User: The target is the methylated-DNA-[protein]-cysteine S-methyltransferase DNA binding domain-containing protein from Gammaproteobacteria.

Target sequence: MPQPPAPASIPQGSTNESWQRFLQALASIPAGRVTSYGRLAQLAGLGRGARQVGRWLGQLPEGSNLPWHRVINSQGQLSLPADSPAGQEQYRRLMDEGIMVSGRRVNMKRYGWPD

Starting nanobody, numbered sequentially along the chain: ELQLVESGGGLVQAGGSLTVSCAASGRGFSKFPLGWSRQAPGKERELVAGISIGGRTYYADTVKGRFTISRDNAKNTLYLQMNSLKPEDTAMYYCAASRLGSGLRAKTYWGQGTQVTVSG

Computed backbone of the complex, before any changes:
Amino acid sequence: MPQPPAPASIPQGSTNESWQRFLQALASIPAGRVTSYGRLAQLAGLGRGARQVGRWLGQLPEGSNLPWHRVINSQGQLSLPADSPAGQEQYRRLMDEGIMVSGRRVNMKRYGWPD
Amino acid sequence: ELQLVESGGGLVQAGGSLTVSCAASGRGFSKFPLGWSRQAPGKERELVAGISIGGRTYYADTVKGRFTISRDNAKNTLYLQMNSLKPEDTAMYYCAASRLGSGLRAKTYWGQGTQVTVSG
């Protein structure tokens, strides 16, 4: 059987347990839903660590299948630049999951998770 | 680690056609979503065409039906075919490649640009 890819090195300033909780929380965001950086931090047991979540999202291995695209700011705005291929890719993935994006904003009352 | 060099810009009359190209050097070209952005004087840069890793395309409304983006992973080259050019298409055209896998921290590589000038 093919072996799964080796896990990424844990970020500096983390423990294996905290990194695994983050990965599990991130993986738990359902298709068709979004969450904010701060809400994800709470789910991962990081308290008010929204900046930490942003840094840890940047530590994901290239080509990760984890749903980083479902993490947006608390105002529902996509933060990747609209003039870049990354920003377009985030938008496209959200649209493919049935999430309405207007003016690079998602209705957090309708699509926000877990609430 | 990825370098992008655009070419093929120039002066063209309104209604004409032009193809611009972007040659990539470095590793991983086939693993990046790519795009063309343009910036006219006094305006913000805008993405006019994009192409995903799987080949799915995007076009801004202002160019839809006139521009065609394509990629050749074997040659590490991105293309933009521009037809029915208008004076408002005049801009510096930039090739872009984004590294995915990181929400706020996605890295985008940019070329130096190639000028397209549409007269008439």
């Amino acid at each position: 059987m093919p072996q799964p890819p080796a896990p990424a090195s844990i970020p500096q300033g983390s423990t294996n347990e905290s990194w695994q909780r983050f990965l599990q929380a991130l993986a738990s965001i359902p298709a068709g839903r979004v969450t904010s950086y701060g809400r994800l931090a709470q789910l991962a047991g990081l308290g008010r660590g929204a900046r930490q979540v942003g840094r840890w999202l940047g530590q994901l291995p290239e080509g990760s299948n984890l749903p980083w695209h479902r993490v947006i700011n608390s105002q529902g705005q996509l933060s990747l630049p609209a003039d870049s291929p990354a920003g377009q890719e985030q938008y496209r993935r959200l649209m493919d999951e049935g999430i309405m994006v207007s003016g690079r904003r998602v209705n957090m009352k309708r699509y926000g998770w877990p609430d | 680690e990825l370098q992008l060099v655009e070419s093929g810009g120039g002066l063209v009359q309104a209604g004409g056609s032009l193809t611009v190209s972007c040659a990539a050097s470095g590793r991983g070209f086939s693993k990046f979503p790519l795009g063309w952005s343009r910036q006219a004087p006094g305006k913000e840069r805008e993405l006019v065409a994009g192409i995903s890793i799987g080949g799915r395309t995007y076009y801004a409304d202002t160019v839809k039906g006139r521009f065609t983006i394509s990629r050749d992973n074997a040659k590490n080259t991105l293309y933009l075919q521009m037809n029915s050019l208008k004076p408002e298409d005049t801009a510096m055209y930039y090739c872009a490649a984004s590294r995915l896998g990181s929400g706020l921290r996605a890295k985008t590589y940019w070329g130096q640009g190639t000028q397209v000038t549409v007269s008439g």

Model: However plausible they look, the structures and binding effects described here are predictions, not measurements.

User: What happens with L34M in CDR1, together with L104H and T108Y in CDR3?

Model: Predicted affinity falls sharply. Originally, binder Leu104 rests against target Tyr37, Thr108 against target Ser84, and Leu34 just grazes target Pro85. The variant cannot be placed reliably, so its contacts are unknown and no single mutation can be blamed. The starting design stays.

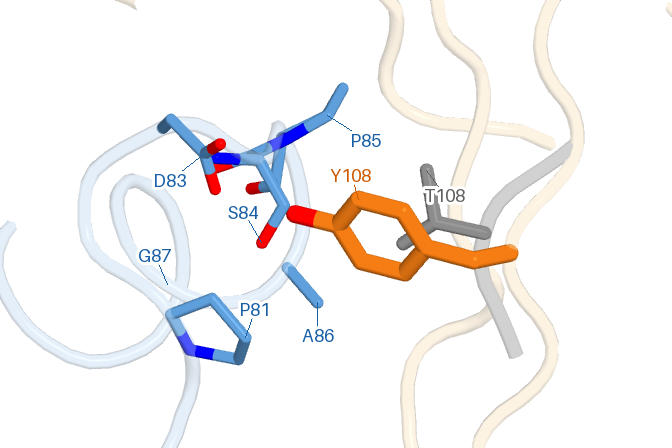
T108Y near target Asp83, Ser84 and Pro85, with the old side chain gray, the new one orange and target residues blue. In every panel, a dashed line is a polar contact in that particular model; only those that persist from model to model count as bonds in the text.

User: How about Y58T in CDR2, with L100N and G101D in CDR3?

Model: This also ranks far lower and is dropped. The mutations replace binder Tyr58, which contacts target Gln88, Leu100, which contacts target Trp68, Ala86 and Glu89, and Gly101, which brushes target Leu57, Leu60 and Trp68. Lost packing or an altered loop shape could be responsible, but there is no dependable pose to check.

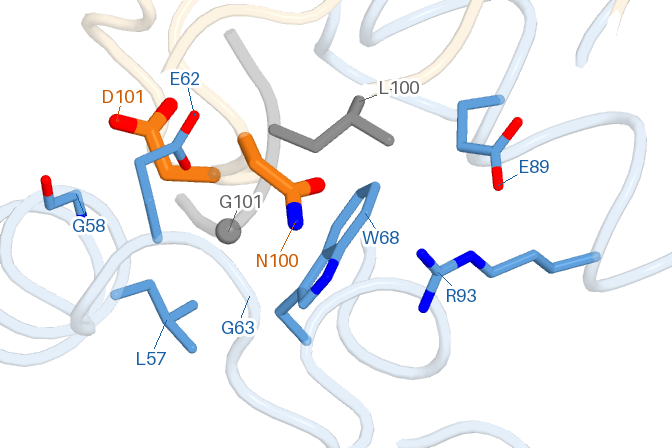
L100N and G101D with target Leu57, Glu62, Trp68 and Glu89.

User: And G101S alone?

Model: It is predicted to weaken binding greatly, so it is not kept. Binder Gly101 makes only glancing contact, and the serine variant has no trustworthy placement. Glycine allows backbone shapes that other residues resist, and this version of CDR3 may need one.

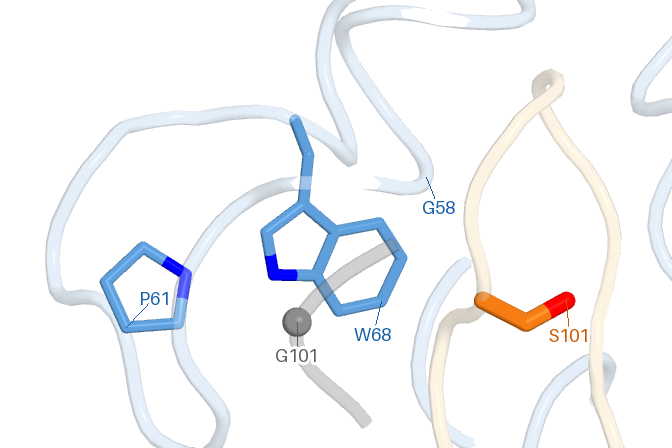
G101S beside target Gly58, Pro61 and Trp68.

User: What does P33L do in CDR1?

Model: Predicted affinity rises, making this the best design so far. Binder Pro33 lies against target Pro85. Leucine keeps that contact and also reaches Glu89, one turn along the same target helix. Its longer side chain probably covers more of the helix surface, including the nonpolar stem of the glutamate.

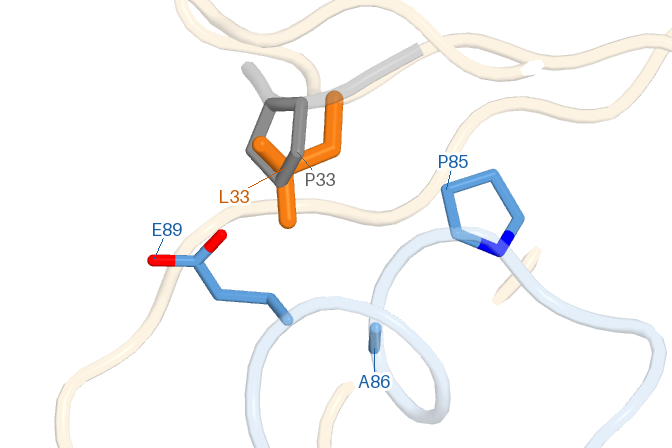
P33L beside target Pro85, Ala86 and Glu89.

User: With Leu33 carried forward, what about Y58L in CDR2, plus S98N and S102H in CDR3?

Model: The combination ranks lower and is set aside. Binder Leu58 still meets target Gln88, and Asn98 preserves the serine's contacts with target Pro85 and Ala86. Where Ser102 hardly engages, His102 hydrogen-bonds to target Tyr37 and the Gly58 backbone and lies against Tyr37, Trp68 and Leu80. However, binder framework residue Leu47 loses contact with target Asp83 and Ser84, which may outweigh those gains.

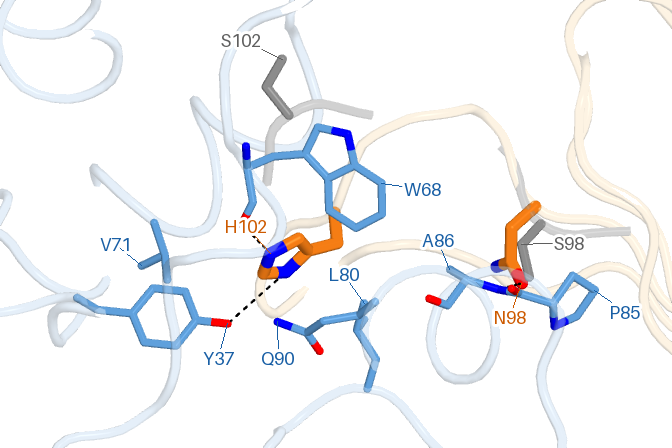
S102H and S98N with target Tyr37, Trp68, Leu80, Pro85 and Ala86.

User: What if the only mutation is S102R?

Model: Predicted affinity is about the same, and serine stays. Binder Ser102 skims target Leu57 and Leu60, while arginine leans on target Gly58. Its charge finds no partner, which may be why the added length brings little.

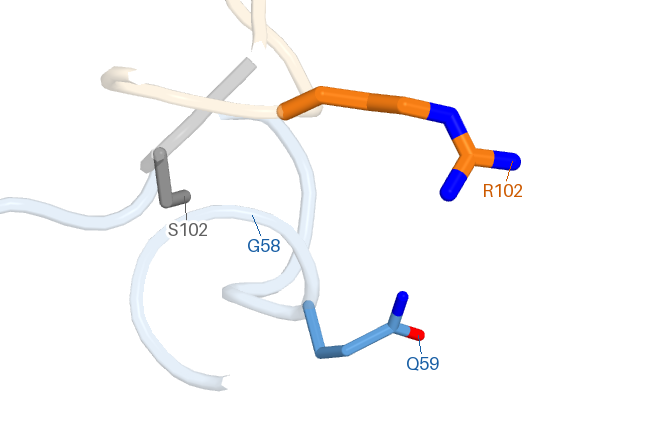
S102R near target Gly58 and Gln59.

User: The next step combines L34M in CDR1 with L104M and R105N in CDR3. How does it fare?

Model: It ranks about level with the best design so far and is not adopted. Binder residue 34 remains marginal. Leu104, which in the current design touches target Tyr37, Trp68, Val71 and Leu80, gives way to a methionine against target Tyr37, Arg51 and Gly54. Asn105 trades the arginine's hydrogen bond to the target Gly54 backbone for contact with Arg55, and binder Lys31 reaches target Glu62. The gains and losses appear to cancel.

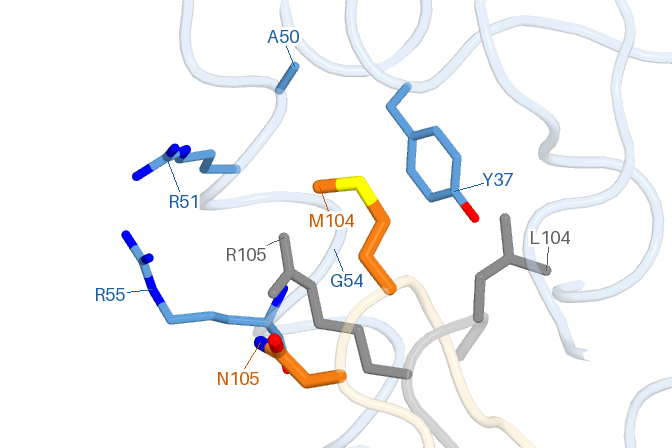
L104M and R105N with target Tyr37, Arg51, Gly54 and Arg55.

User: What about three neighbors in CDR3 together: L100D, G101S and S102N?

Model: They are predicted to strengthen binding, and all three join the best design so far. The nanobody settles into a shifted position. Binder Leu100 simply rested against target Trp68, whereas Asp100 also hydrogen-bonds to it and forms a salt bridge with target Arg93. Ser101 bonds to the target Leu57 backbone, where glycine had no lasting contact. Asn102 goes well beyond the serine's light touch, bonding to the backbones of target Trp68 and Val71, fitting against Trp68 and Leu80, and using its own backbone to bond to Tyr37. Binder Leu33 also gains target Ala86, and Leu104 gains a backbone hydrogen bond with target Gly54.

Short polar side chains seem to suit the backbone groups exposed here. The credit belongs to the set, especially since G101S alone ranks far lower in the starting design.

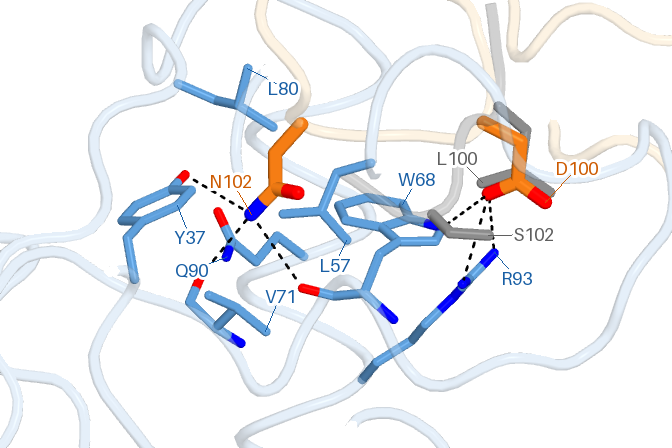
S102N and L100D among target Tyr37, Trp68, Val71, Leu80 and Arg93.

User: From there, what do R99H, S101M and L104I do in CDR3?

Model: Predicted affinity is lower, so none is kept. Binder His99 loses the arginine's salt bridge with target Glu62, and Met101 loses the serine's bond to target Leu57. Ile104 touches target Tyr37 and Gly54 but lacks the leucine's backbone bond. Binder Asp100 also gives up part of its hold on target Trp68, suggesting that the loop's polar contacts depend on one another.

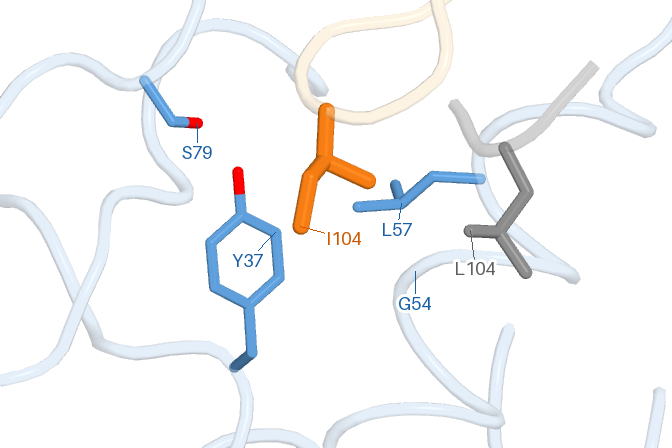
L104I with target Tyr37, Gly54, Leu57 and Ser79.

User: And G103Q, in the same loop?

Model: That is expected to hurt, and glycine stays. Binder Gly103 only brushes the target helix at Gly54, Leu57 and Gly58. Glutamine sits against target Gly58, but binder Ser101 loses its bond to target Leu57, and Leu104 swaps target Arg55 for Tyr37. A side chain here probably nudges its neighbors out of place.

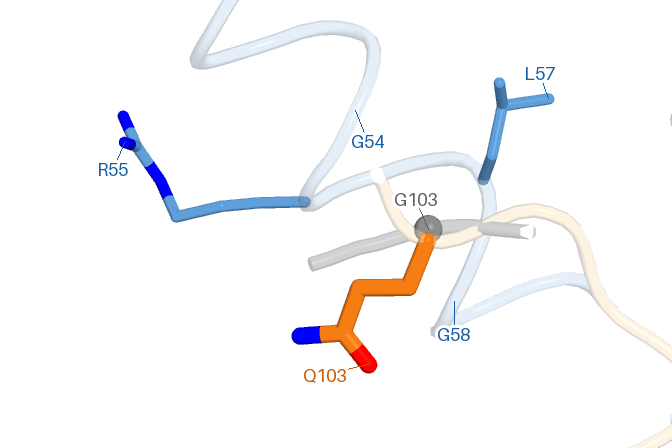
G103Q beside target Gly54, Arg55, Leu57 and Gly58.

User: How do S98Y, D100F and S101F affect CDR3?

Model: Predicted affinity falls steeply, and the set is discarded. Binder Ser98, Asp100 and Ser101 hydrogen-bond to target Ala86, Trp68 and Leu57, respectively, and the aspartate pairs with target Arg93. Phenylalanine offers neither a hydrogen-bonding side chain nor a charge, and three rings may crowd the loop, though no credible pose emerges to confirm it.

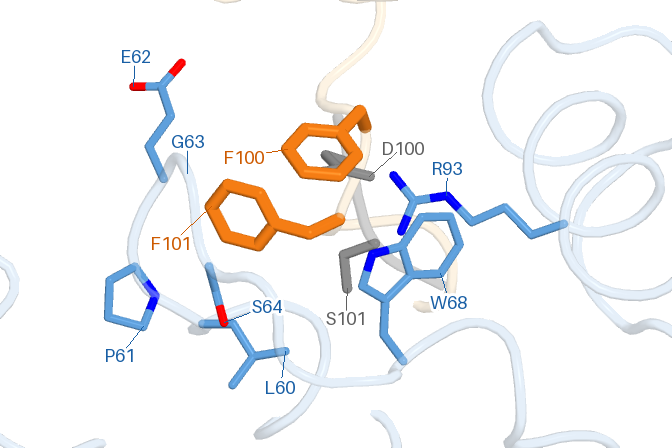
D100F and S101F with target Leu60, Glu62, Trp68 and Arg93.

User: What about D100Y, S101V and G103N?

Model: This variant ranks far below the best design so far, which stands. The nanobody moves, leaving its Tyr100 just grazing target Glu89, without the aspartate's links to Trp68 and Arg93. Binder Val101 loses the bond to target Leu57, and Asn103, like glycine, makes only faint contact. Even the unchanged Asn102 loses its bonds to target Trp68 and Val71, so much of the polar network seems to come apart.

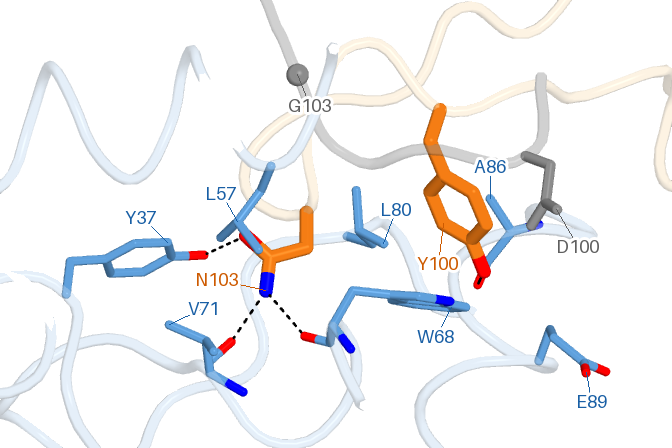
D100Y and G103N with target Leu57, Trp68, Leu80 and Glu89.

User: Suppose S52D and Y58L in CDR2 accompany N102R in CDR3?

Model: They are expected to hurt badly and are left out. Replacing a marginal serine, binder Asp52 forms a salt bridge with target Arg92 but also sits near the negative Glu89. Leu58 retains little of the tyrosine's contact with target Gln88, and Arg102 exchanges the asparagine's network for a bond to the target Gly58 backbone. In the altered pose, binder Leu47 also leaves target Asp83 and Ser84. Any of these changes could contribute.

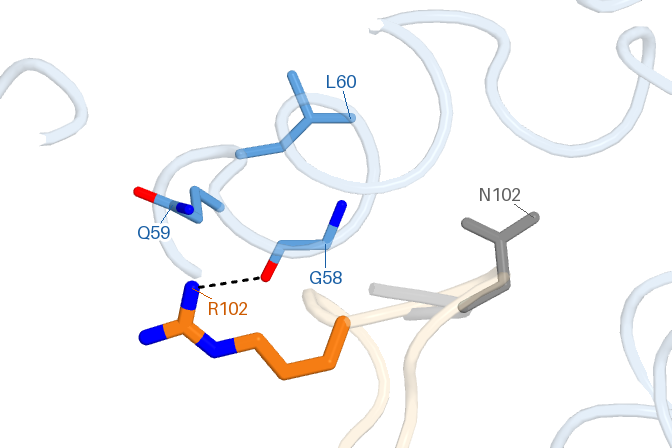
N102R near target Gly58, Gln59 and Leu60.

User: What happens with one mutation in each CDR: L34F, R56S and G103I?

Model: Predicted affinity is much lower, so nothing carries forward. Binder Arg56 forms a salt bridge with target Asp96 while lying against the like-charged Arg92, and serine cannot supply that bridge. Binder Leu34 and Gly103 have little target contact, but extra bulk could distort their loops. Without a reliable model of the complex, these remain guesses.

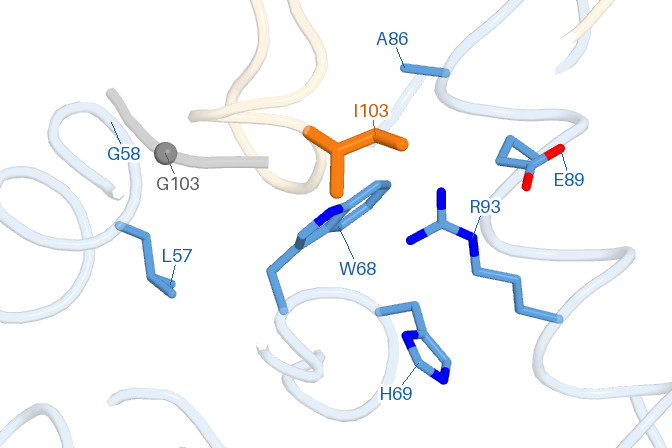
G103I with target Leu57, Gly58, Trp68 and His69.

User: And K31H in CDR1, with A97L and N102E in CDR3?

Model: The ranking is essentially unchanged, and the best design so far stays. Binder His31 keeps contact with target Glu62 but loses the lysine's salt bridge, residue 97 remains peripheral, and Glu102 gives up the asparagine's network. As the nanobody repositions, its Ser37 loses a bond to target Asp83, while its Ser101 gains a backbone bond with target Leu60 and contact with Glu62. The gains do not obviously explain the tie, but Asn102 appears replaceable in some settings.

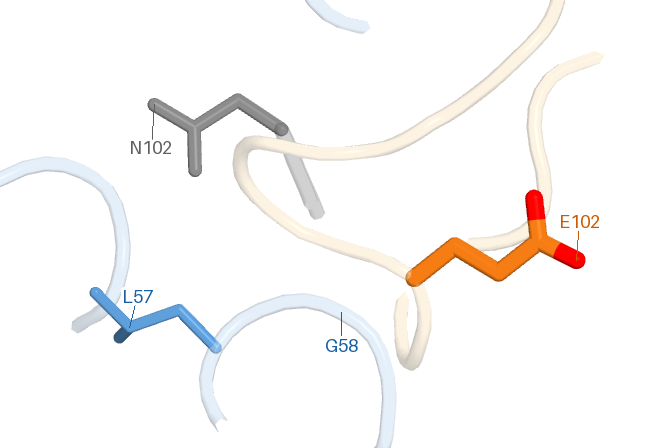
N102E beside target Leu57 and Gly58.

User: What does N102I do by itself?

Model: It is predicted to weaken binding, so asparagine remains. Binder Ile102 fits against target Trp68, Leu80 and Ala86 but makes none of the asparagine's hydrogen bonds. Nearby, binder Asp100 loses a bond to target Trp68 and approaches the negative Glu89, while Ser101 lets go of target Leu57. Nonpolar contact apparently does not make up for this.

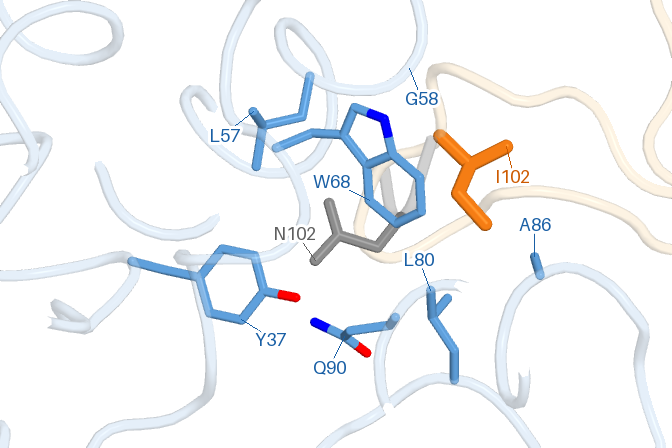
N102I among target Tyr37, Trp68, Leu80 and Ala86.

User: How about L33D in CDR1, with D100L and S101T in CDR3?

Model: This step ranks much lower and is rejected. Binder Asp33 keeps target Pro85 and Ala86 but loses Glu89, perhaps through charge repulsion. Leu100 touches target Leu57, Trp68 and Leu80 without the aspartate's polar bonds, and Thr101 has no stable partner. The pose changes too: binder Arg56 gains a salt bridge with target Glu89, but framework Ser37 and Arg45 both lose their bonds to target Asp83.

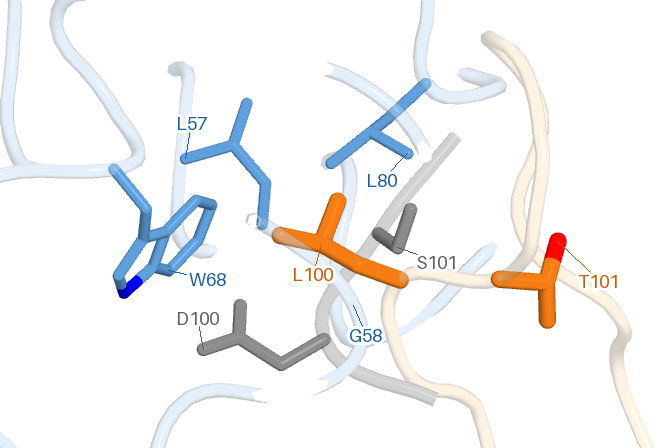
D100L and S101T with target Leu57, Gly58, Trp68 and Leu80.

User: And L33Q alone?

Model: Predicted affinity falls a long way, and leucine stays. Binder Gln33 still meets target Pro85 and Glu89 but no longer Ala86, and binder Leu47 loses target Ser84. A polar amide may suit this patch poorly, although such modest contact changes do not explain so large a drop.

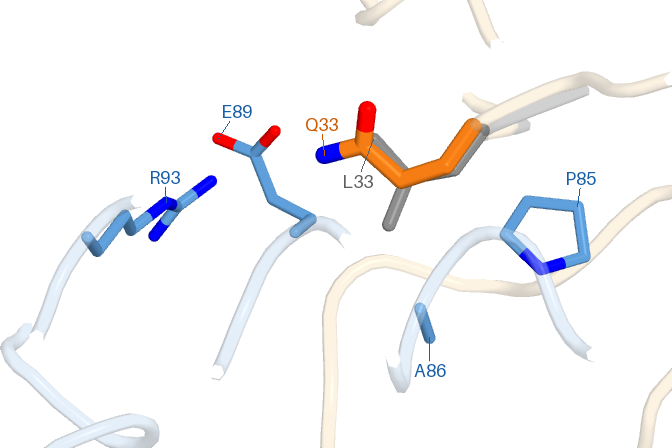
L33Q beside target Pro85, Ala86, Glu89 and Arg93.

User: Which design comes out best overall?

Model: The one carrying P33L, L100D, G101S and S102N. It ranks far higher than the start, with moderate confidence in its predicted interface.

Its sequence: ELQLVESGGGLVQAGGSLTVSCAASGRGFSKFLLGWSRQAPGKERELVAGISIGGRTYYADTVKGRFTISRDNAKNTLYLQMNSLKPEDTAMYYCAASRDSNGLRAKTYWGQGTQVTVSG

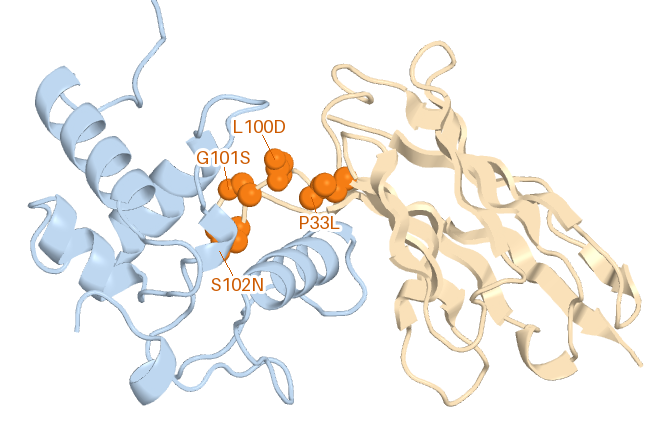
The whole final complex, with the target pale blue, the binder pale orange and side chains that differ from the start as orange spheres.

User: What does this target want from a binder?

Model: The predictions favor a nonpolar leucine at binder position 33, against target Pro85, Ala86 and Glu89, over proline or glutamine. In CDR3 they favor short polar residues as a set: Asp100 for target Trp68 and Arg93, Ser101 for the target Leu57 backbone, and Asn102 for the backbones of target Trp68 and Val71, although one combination containing Glu102 ties.

The rest of the modelled interface is not tested one residue at a time. Binder Ser37, Arg45, Leu47, Thr108 and Trp110 hold the target loop at Asp83 and Ser84, while binder Tyr58, Ala96 and Ser98 meet the adjoining helix. Positive binder residues pair with target acids, Lys31 and Arg99 with Glu62 and Arg56 with Asp96, and binder Leu104 rests on target Gly54 and Arg55.

The predictions argue against replacing binder Gly103, filling positions 100 to 102 with aromatic or nonpolar side chains, and gaining local contacts at the expense of the framework's hold on target Asp83 and Ser84.